The target is ribosomal-protein-alanine N-acetyltransferase from Propionibacteriales.

Target sequence: MVVLRPARLDDLAALRALETACFGRDAWSESALRDELAAVPGTRFVVVAVDRGQDEEVVGYASLFAVAETADVQRIAVRPDWRRRGVGRRLLRALLDEADLRGCREALLEVRADNAAAIAMYERAGFEAIARRPGYYRGEADALVLRLAPLHGSSG

Starting minibinder sequence: SRIEELKRRFAEKGGVFDDEMVELLEEVDDLYDEVEAKKPRSEEDEETLREARRLAMAISFAYARSR

Every structure and binding outcome here comes from a computed prediction of the interface, and none has been measured.

The first mutant carries two replacements in the binder, Tyr32Arg/Glu43Asp. Its predicted interaction with the target is strongly unfavorable compared with that of the starting design, which remains the parent. In the parent, Tyr32 on helix 2 lies against target Arg93, while Glu43 on helix 3 has no lasting contact. The mutant cannot be placed reliably on the target. An arginine facing Arg93 may be repelled, but the two replacements are not tested separately.

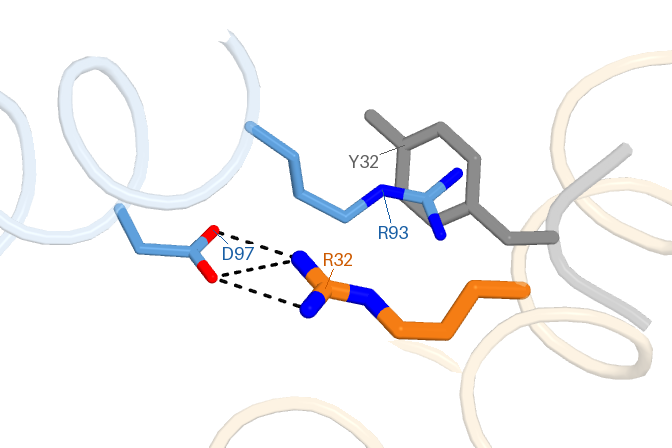
Tyr32Arg with target Arg93 and Asp97, showing the old side chain in gray, the new one in orange and the target's residues in blue. Only one of the repeated predictions is pictured each time, with dashes for its possible hydrogen bonds; the description keeps to bonds found in a majority of the models.

The Asp33Arg mutant is likely to bind the target far less avidly than the parent. Binder Asp33, on helix 2, forms salt bridges with target Arg89 and Arg93, and with arginine in its place no dependable binding mode emerges. The replacement probably costs twice, removing an attraction and setting a positive charge among other positive charges.

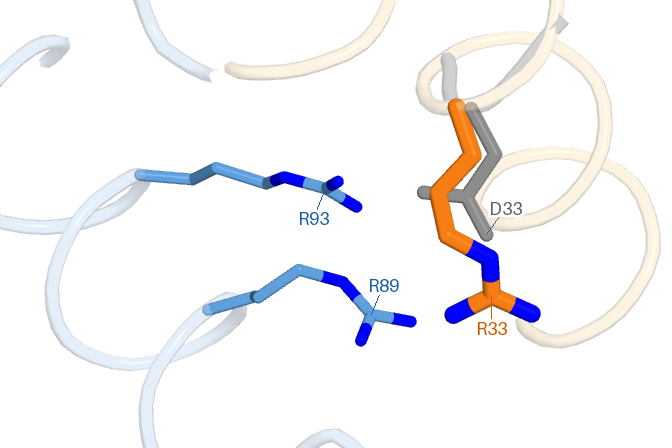
Asp33Arg, overlaid on the parent's pose, with target Arg89 and Arg93.

Predicted effect on affinity, Arg50Ile: severely detrimental. Binder Arg50, on helix 3, only grazes target Asp100 and Gly153, yet the mutant has no well-defined position on the target. Such slight contacts do not explain so large a loss, although longer-range attraction to Asp100 may contribute.

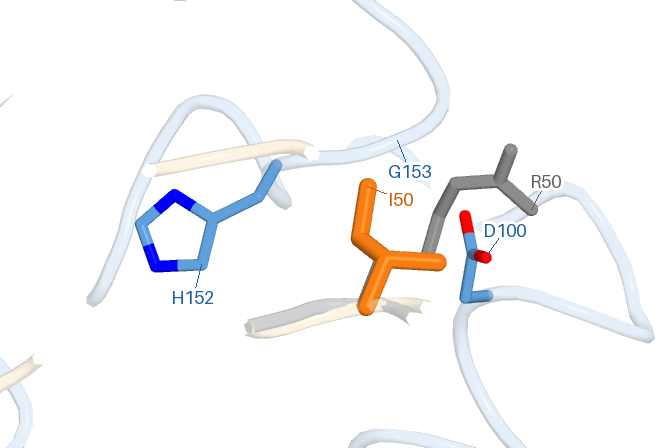
Arg50Ile, overlaid on the parent's pose, with target Asp100, His152 and Gly153.

For Asp33Trp/Glu46Thr against the target, the prediction is strongly unfavorable. Binder Glu46, on helix 3, has no regular partner, whereas Asp33 pairs with target Arg89 and Arg93. A bulky, neutral tryptophan cannot make those salt bridges. That could explain why no convincing complex is found, though a contribution from position 46 cannot be excluded.

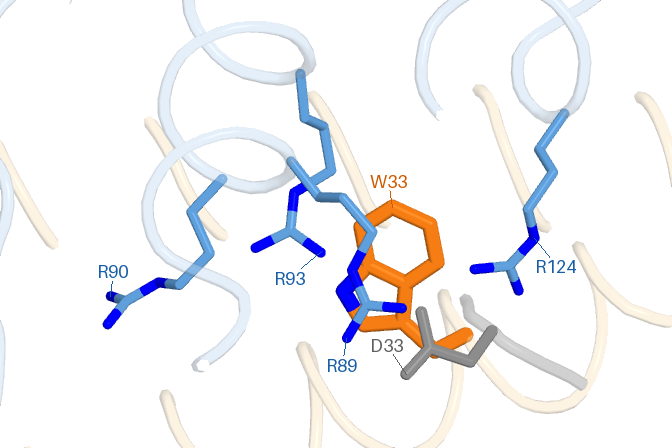
Asp33Trp with target Arg89, Arg90, Arg93 and Arg124.

The Asp33Pro mutant is expected to bind much less avidly than the parent. The carboxylate that pairs with target Arg89 and Arg93 is again removed, and the binder's placement becomes uncertain. Proline also lacks the backbone amide hydrogen that a helix uses for hydrogen bonding, so distortion of helix 2 may add to the loss of charge.

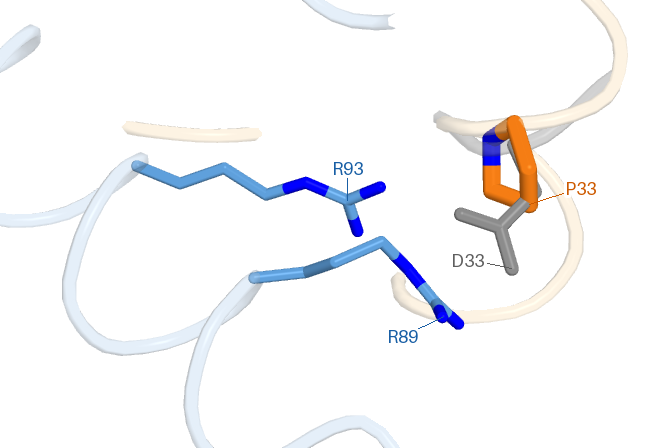
Asp33Pro, overlaid on the parent's pose, with target Arg89 and Arg93.

Effect on affinity, Glu43Met: none expected. Neither glutamate nor methionine at this position on binder helix 3 keeps up any contact with the target, which is presumably why exchanging a charge for a hydrophobic side chain matters so little. The replacement is not carried forward.

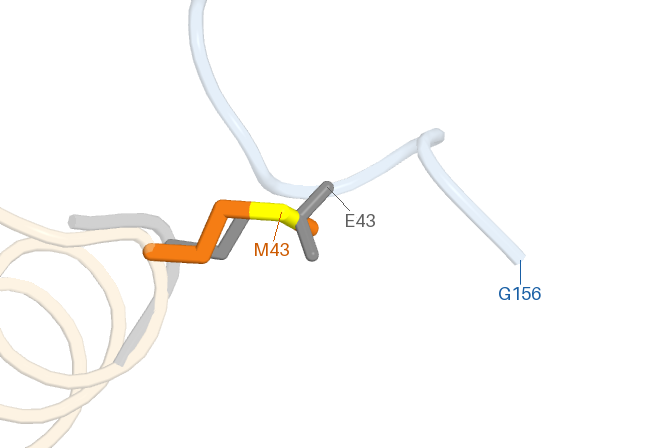
Glu43Met with target Gly156.

Tyr32Trp/Ser60Gly is computed to be highly unfavorable for binding. In the parent, Tyr32 rests on target Arg93 and Ser60, on helix 3, on target Leu4; the mutant settles into no clear arrangement. Tryptophan may be too large for the tyrosine's place, while glycine removes a side chain and tends to destabilize helices. Either or both could be responsible.

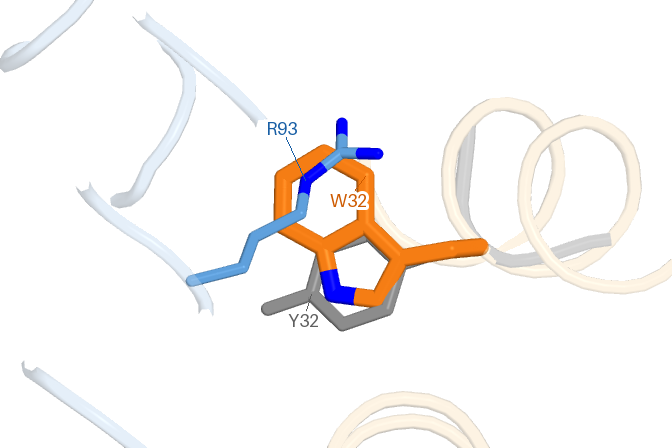
Tyr32Trp, overlaid on the parent's pose, with target Arg93.

The Arg50Leu mutant is predicted to bind far less avidly than the parent. Arginine's glancing contacts with target Asp100 and Gly153 give way to a complex too uncertain to interpret. Leucine suits a helix better than isoleucine does, yet fares similarly, which suggests that the loss of arginine's charge or polar reach matters more than helix stability.

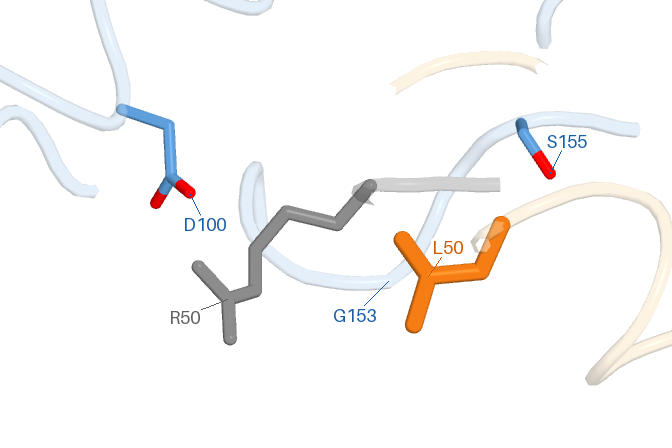
Arg50Leu with target Asp100, Gly153 and Ser155.

Predicted effect on affinity, Phe61Gln: beneficial. Binder Phe61, on helix 3, leans on target Pro6, whereas the glutamine holds no persistent contact. Elsewhere, binder Glu36 gains a salt bridge with target Arg124, which it already lay against. The local contacts do not explain the gain, but removing the ring may let the binder seat itself a little differently. This mutant becomes the parent.

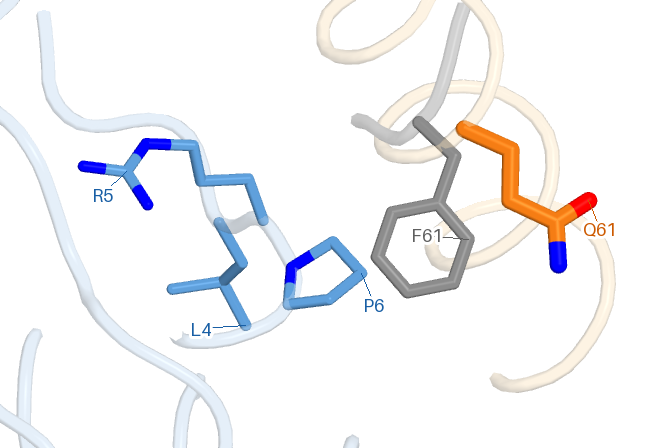
Phe61Gln with target Leu4, Arg5 and Pro6.

For Arg54Lys, made in this new parent, the binding prediction is strongly unfavorable. Binder Arg54, on helix 3, forms salt bridges with target Asp97 and Asp100 and lies along Asp97 and Leu101. Lysine keeps the charge, but the mutant finds no reliable fit. Spanning both aspartates probably takes arginine's longer reach and broad guanidinium group.

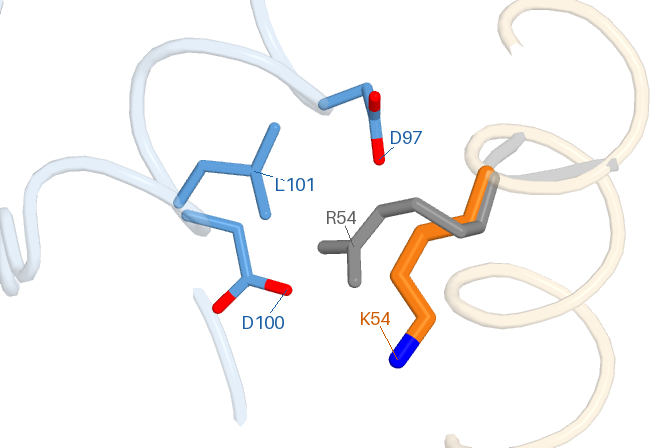
Arg54Lys, overlaid on the parent's pose, with target Asp97, Asp100 and Leu101.

The Met57Thr/Arg67Lys mutant is likely to bind the target more avidly than the parent. On binder helix 3, Met57 presses against target Ala94 and Asp97, and threonine trades that packing for a hydrogen bond to Asp97. At the binder's C-terminus, Lys67 keeps the packing and salt bridge that arginine made with target Glu56. A hydroxyl plausibly suits a carboxylate better than a nonpolar methionine does, but neither replacement is tested alone, so the gain belongs to the pair. Both join Gln61 in the parent.

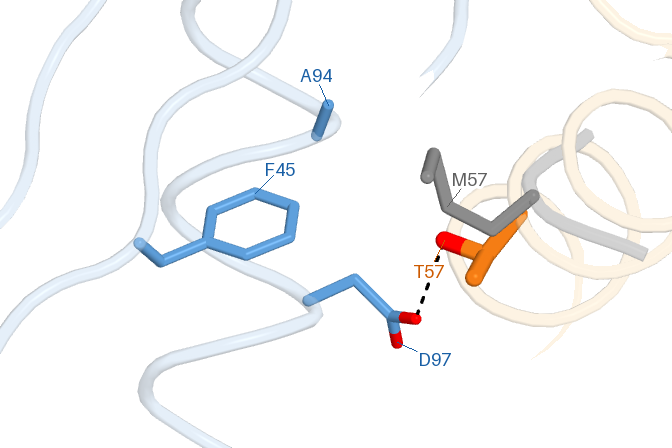
Met57Thr with target Phe45, Ala94 and Asp97.

Modelled effect on affinity, Tyr63Phe: severely detrimental. In the parent, Tyr63 on helix 3 nestles among target Val3, Arg5, Val50, Arg52 and Glu56, and hydrogen bonds to Glu56. Phenylalanine lacks only the hydroxyl, yet no trustworthy complex results. This partly charged site appears to need the hydrogen bond in addition to the ring's packing.

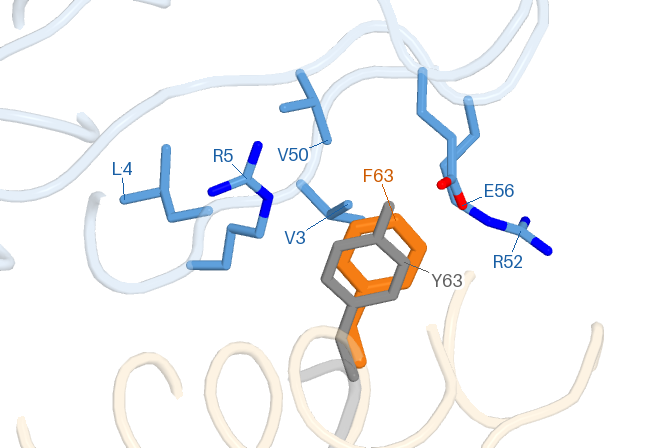
Tyr63Phe, overlaid on the parent's pose, with target Val3, Arg5, Val50, Arg52 and Glu56.

Tyr32Phe is predicted to be highly unfavorable for binding. Binder Tyr32 is seen only to rest against target Arg93, as phenylalanine could in principle do, so the contacts do not explain why the mutant lacks a clear placement. The hydroxyl may help the ring suit its charged surroundings even without an identified hydrogen bond.

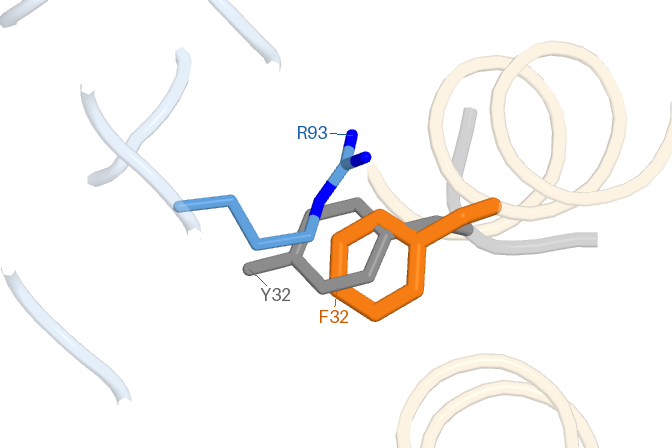
Tyr32Phe with target Arg93.

The Asp29Glu mutant is expected to bind much less avidly than the parent. Binder Asp29, on helix 2, sits against target Arg90 and forms a salt bridge with it. Glutamate offers the same charge one methylene farther out, and the binding mode is no longer well defined. The bridge seems to depend on the shorter, less flexible side chain.

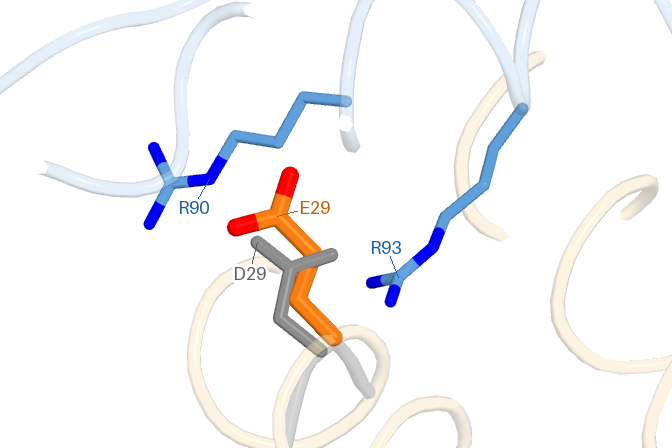
Asp29Glu, overlaid on the parent's pose, with target Arg90 and Arg93.

Computed effect on affinity, Asp33Ser/Glu36Arg: severely detrimental. On binder helix 2, Asp33 pairs with target Arg89 and Arg93, and Glu36 with target Arg93 and Arg124. The mutant neutralizes one acid, reverses the charge of the other and cannot be positioned with confidence. Lost charge complementarity is the likely cause, though each replacement's share is unknown.

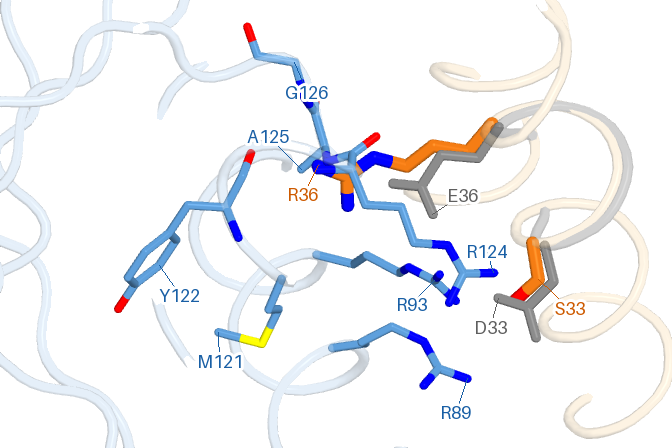
Asp33Ser/Glu36Arg, overlaid on the parent's pose, with target Arg89, Arg93 and Arg124.

For Ala64Leu against the target, the prediction is strongly unfavorable. Binder Ala64, on helix 3, just brushes target Arg5 and Pro6, and with leucine there no credible complex appears. A light contact need not mean there is room to fill, and the larger side chain may push the helix away from the target.

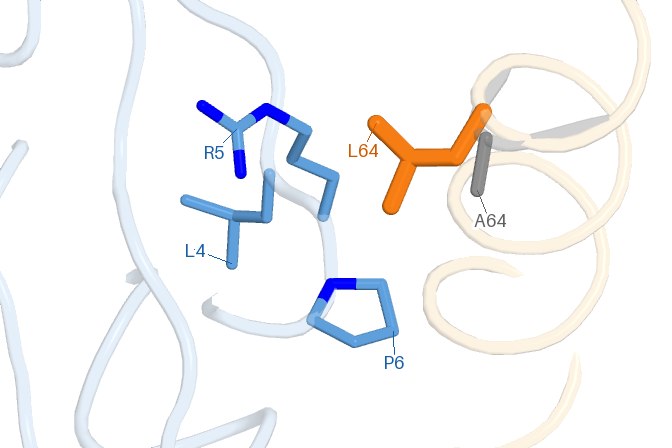
Ala64Leu, overlaid on the parent's pose, with target Leu4, Arg5 and Pro6.

The Arg54Ala/Tyr63Phe mutant is predicted to bind far less avidly than the parent. It removes the binder's guanidinium that bridges target Asp97 and Asp100, along with the hydroxyl that bonds to target Glu56, and its placement is unresolved. Since Tyr63Phe alone already causes a large predicted loss, this mutant says little about alanine at position 54.

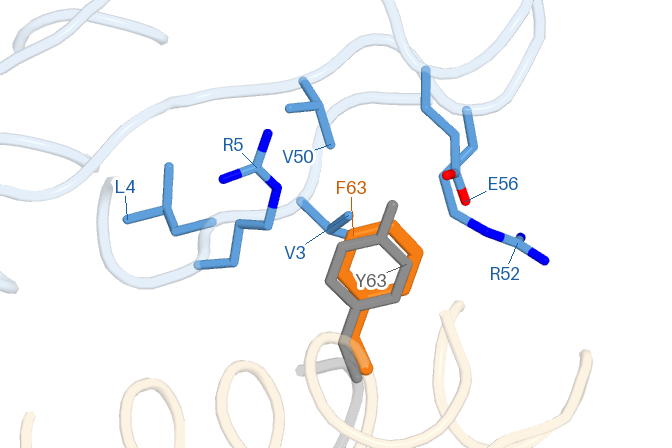
Tyr63Phe in the double mutant, overlaid on the parent's pose, with target Val3, Arg5, Val50, Arg52 and Glu56.

Predicted effect on affinity, Glu36Asp: severely detrimental. Binder Glu36 lies against target Arg124 and forms salt bridges with it and with Arg93, while the mutant has no dependable fit. Aspartate is probably too short to reach both arginines. Together with Asp29Glu, this suggests that the two acids are not interchangeable here in either direction.

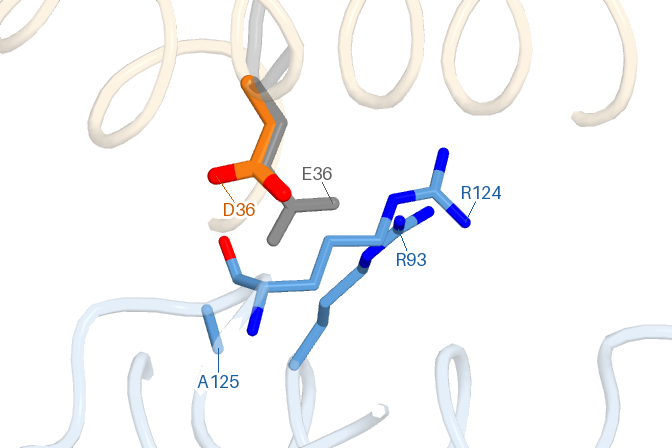
Glu36Asp, overlaid on the parent's pose, with target Arg93, Arg124 and Ala125.

The best design overall is Phe61Gln/Met57Thr/Arg67Lys. It is predicted to bind far better than the starting design, and its interface is modelled with confidence.

Final sequence: SRIEELKRRFAEKGGVFDDEMVELLEEVDDLYDEVEAKKPRSEEDEETLREARRLATAISQAYARSK

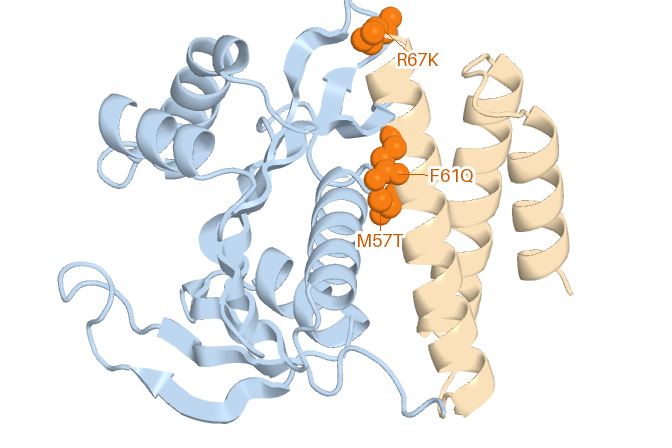
The whole final complex, with the target in pale blue, the binder in pale orange and the side chains that differ from the start as orange spheres.

The predictions favor a binder that matches this target's charged patches in both sign and reach. Binder helix 2 should present acids to the target's arginines: aspartate at 29 for Arg90, aspartate at 33 for Arg89 and Arg93, and the longer glutamate at 36 for Arg93 and Arg124. Tyrosine is preferred at binder position 32, against target Arg93.

On binder helix 3, they favor arginine at 54 for target Asp97 and Asp100, and arginine at 50, which rests on target His152 in the final complex. Binder position 63 calls for tyrosine, with its ring against the target's strands and its hydroxyl on target Glu56. Glutamine is preferred to phenylalanine at 61, and threonine at 57, hydrogen bonded to target Asp97, is favored in combination with lysine at 67, paired with target Glu56. Other contacts are present but not tested on their own: binder Arg53 lies across target Arg93, Leu96 and Asp97, binder Ser60 hydrogen bonds to the backbone of target Leu4, and binder Phe17, Asp19, Val22 and Glu26 gather around target Met1 and Arg52.

The predictions argue against removing or reversing the interface charges of helix 2, putting an aliphatic residue at 50 or adding bulk at 64. They also disfavor replacements that look conservative at the key positions: exchanging aspartate and glutamate at 29 or 36, shortening arginine to lysine at 54, or taking the hydroxyl from tyrosine at 32 or 63.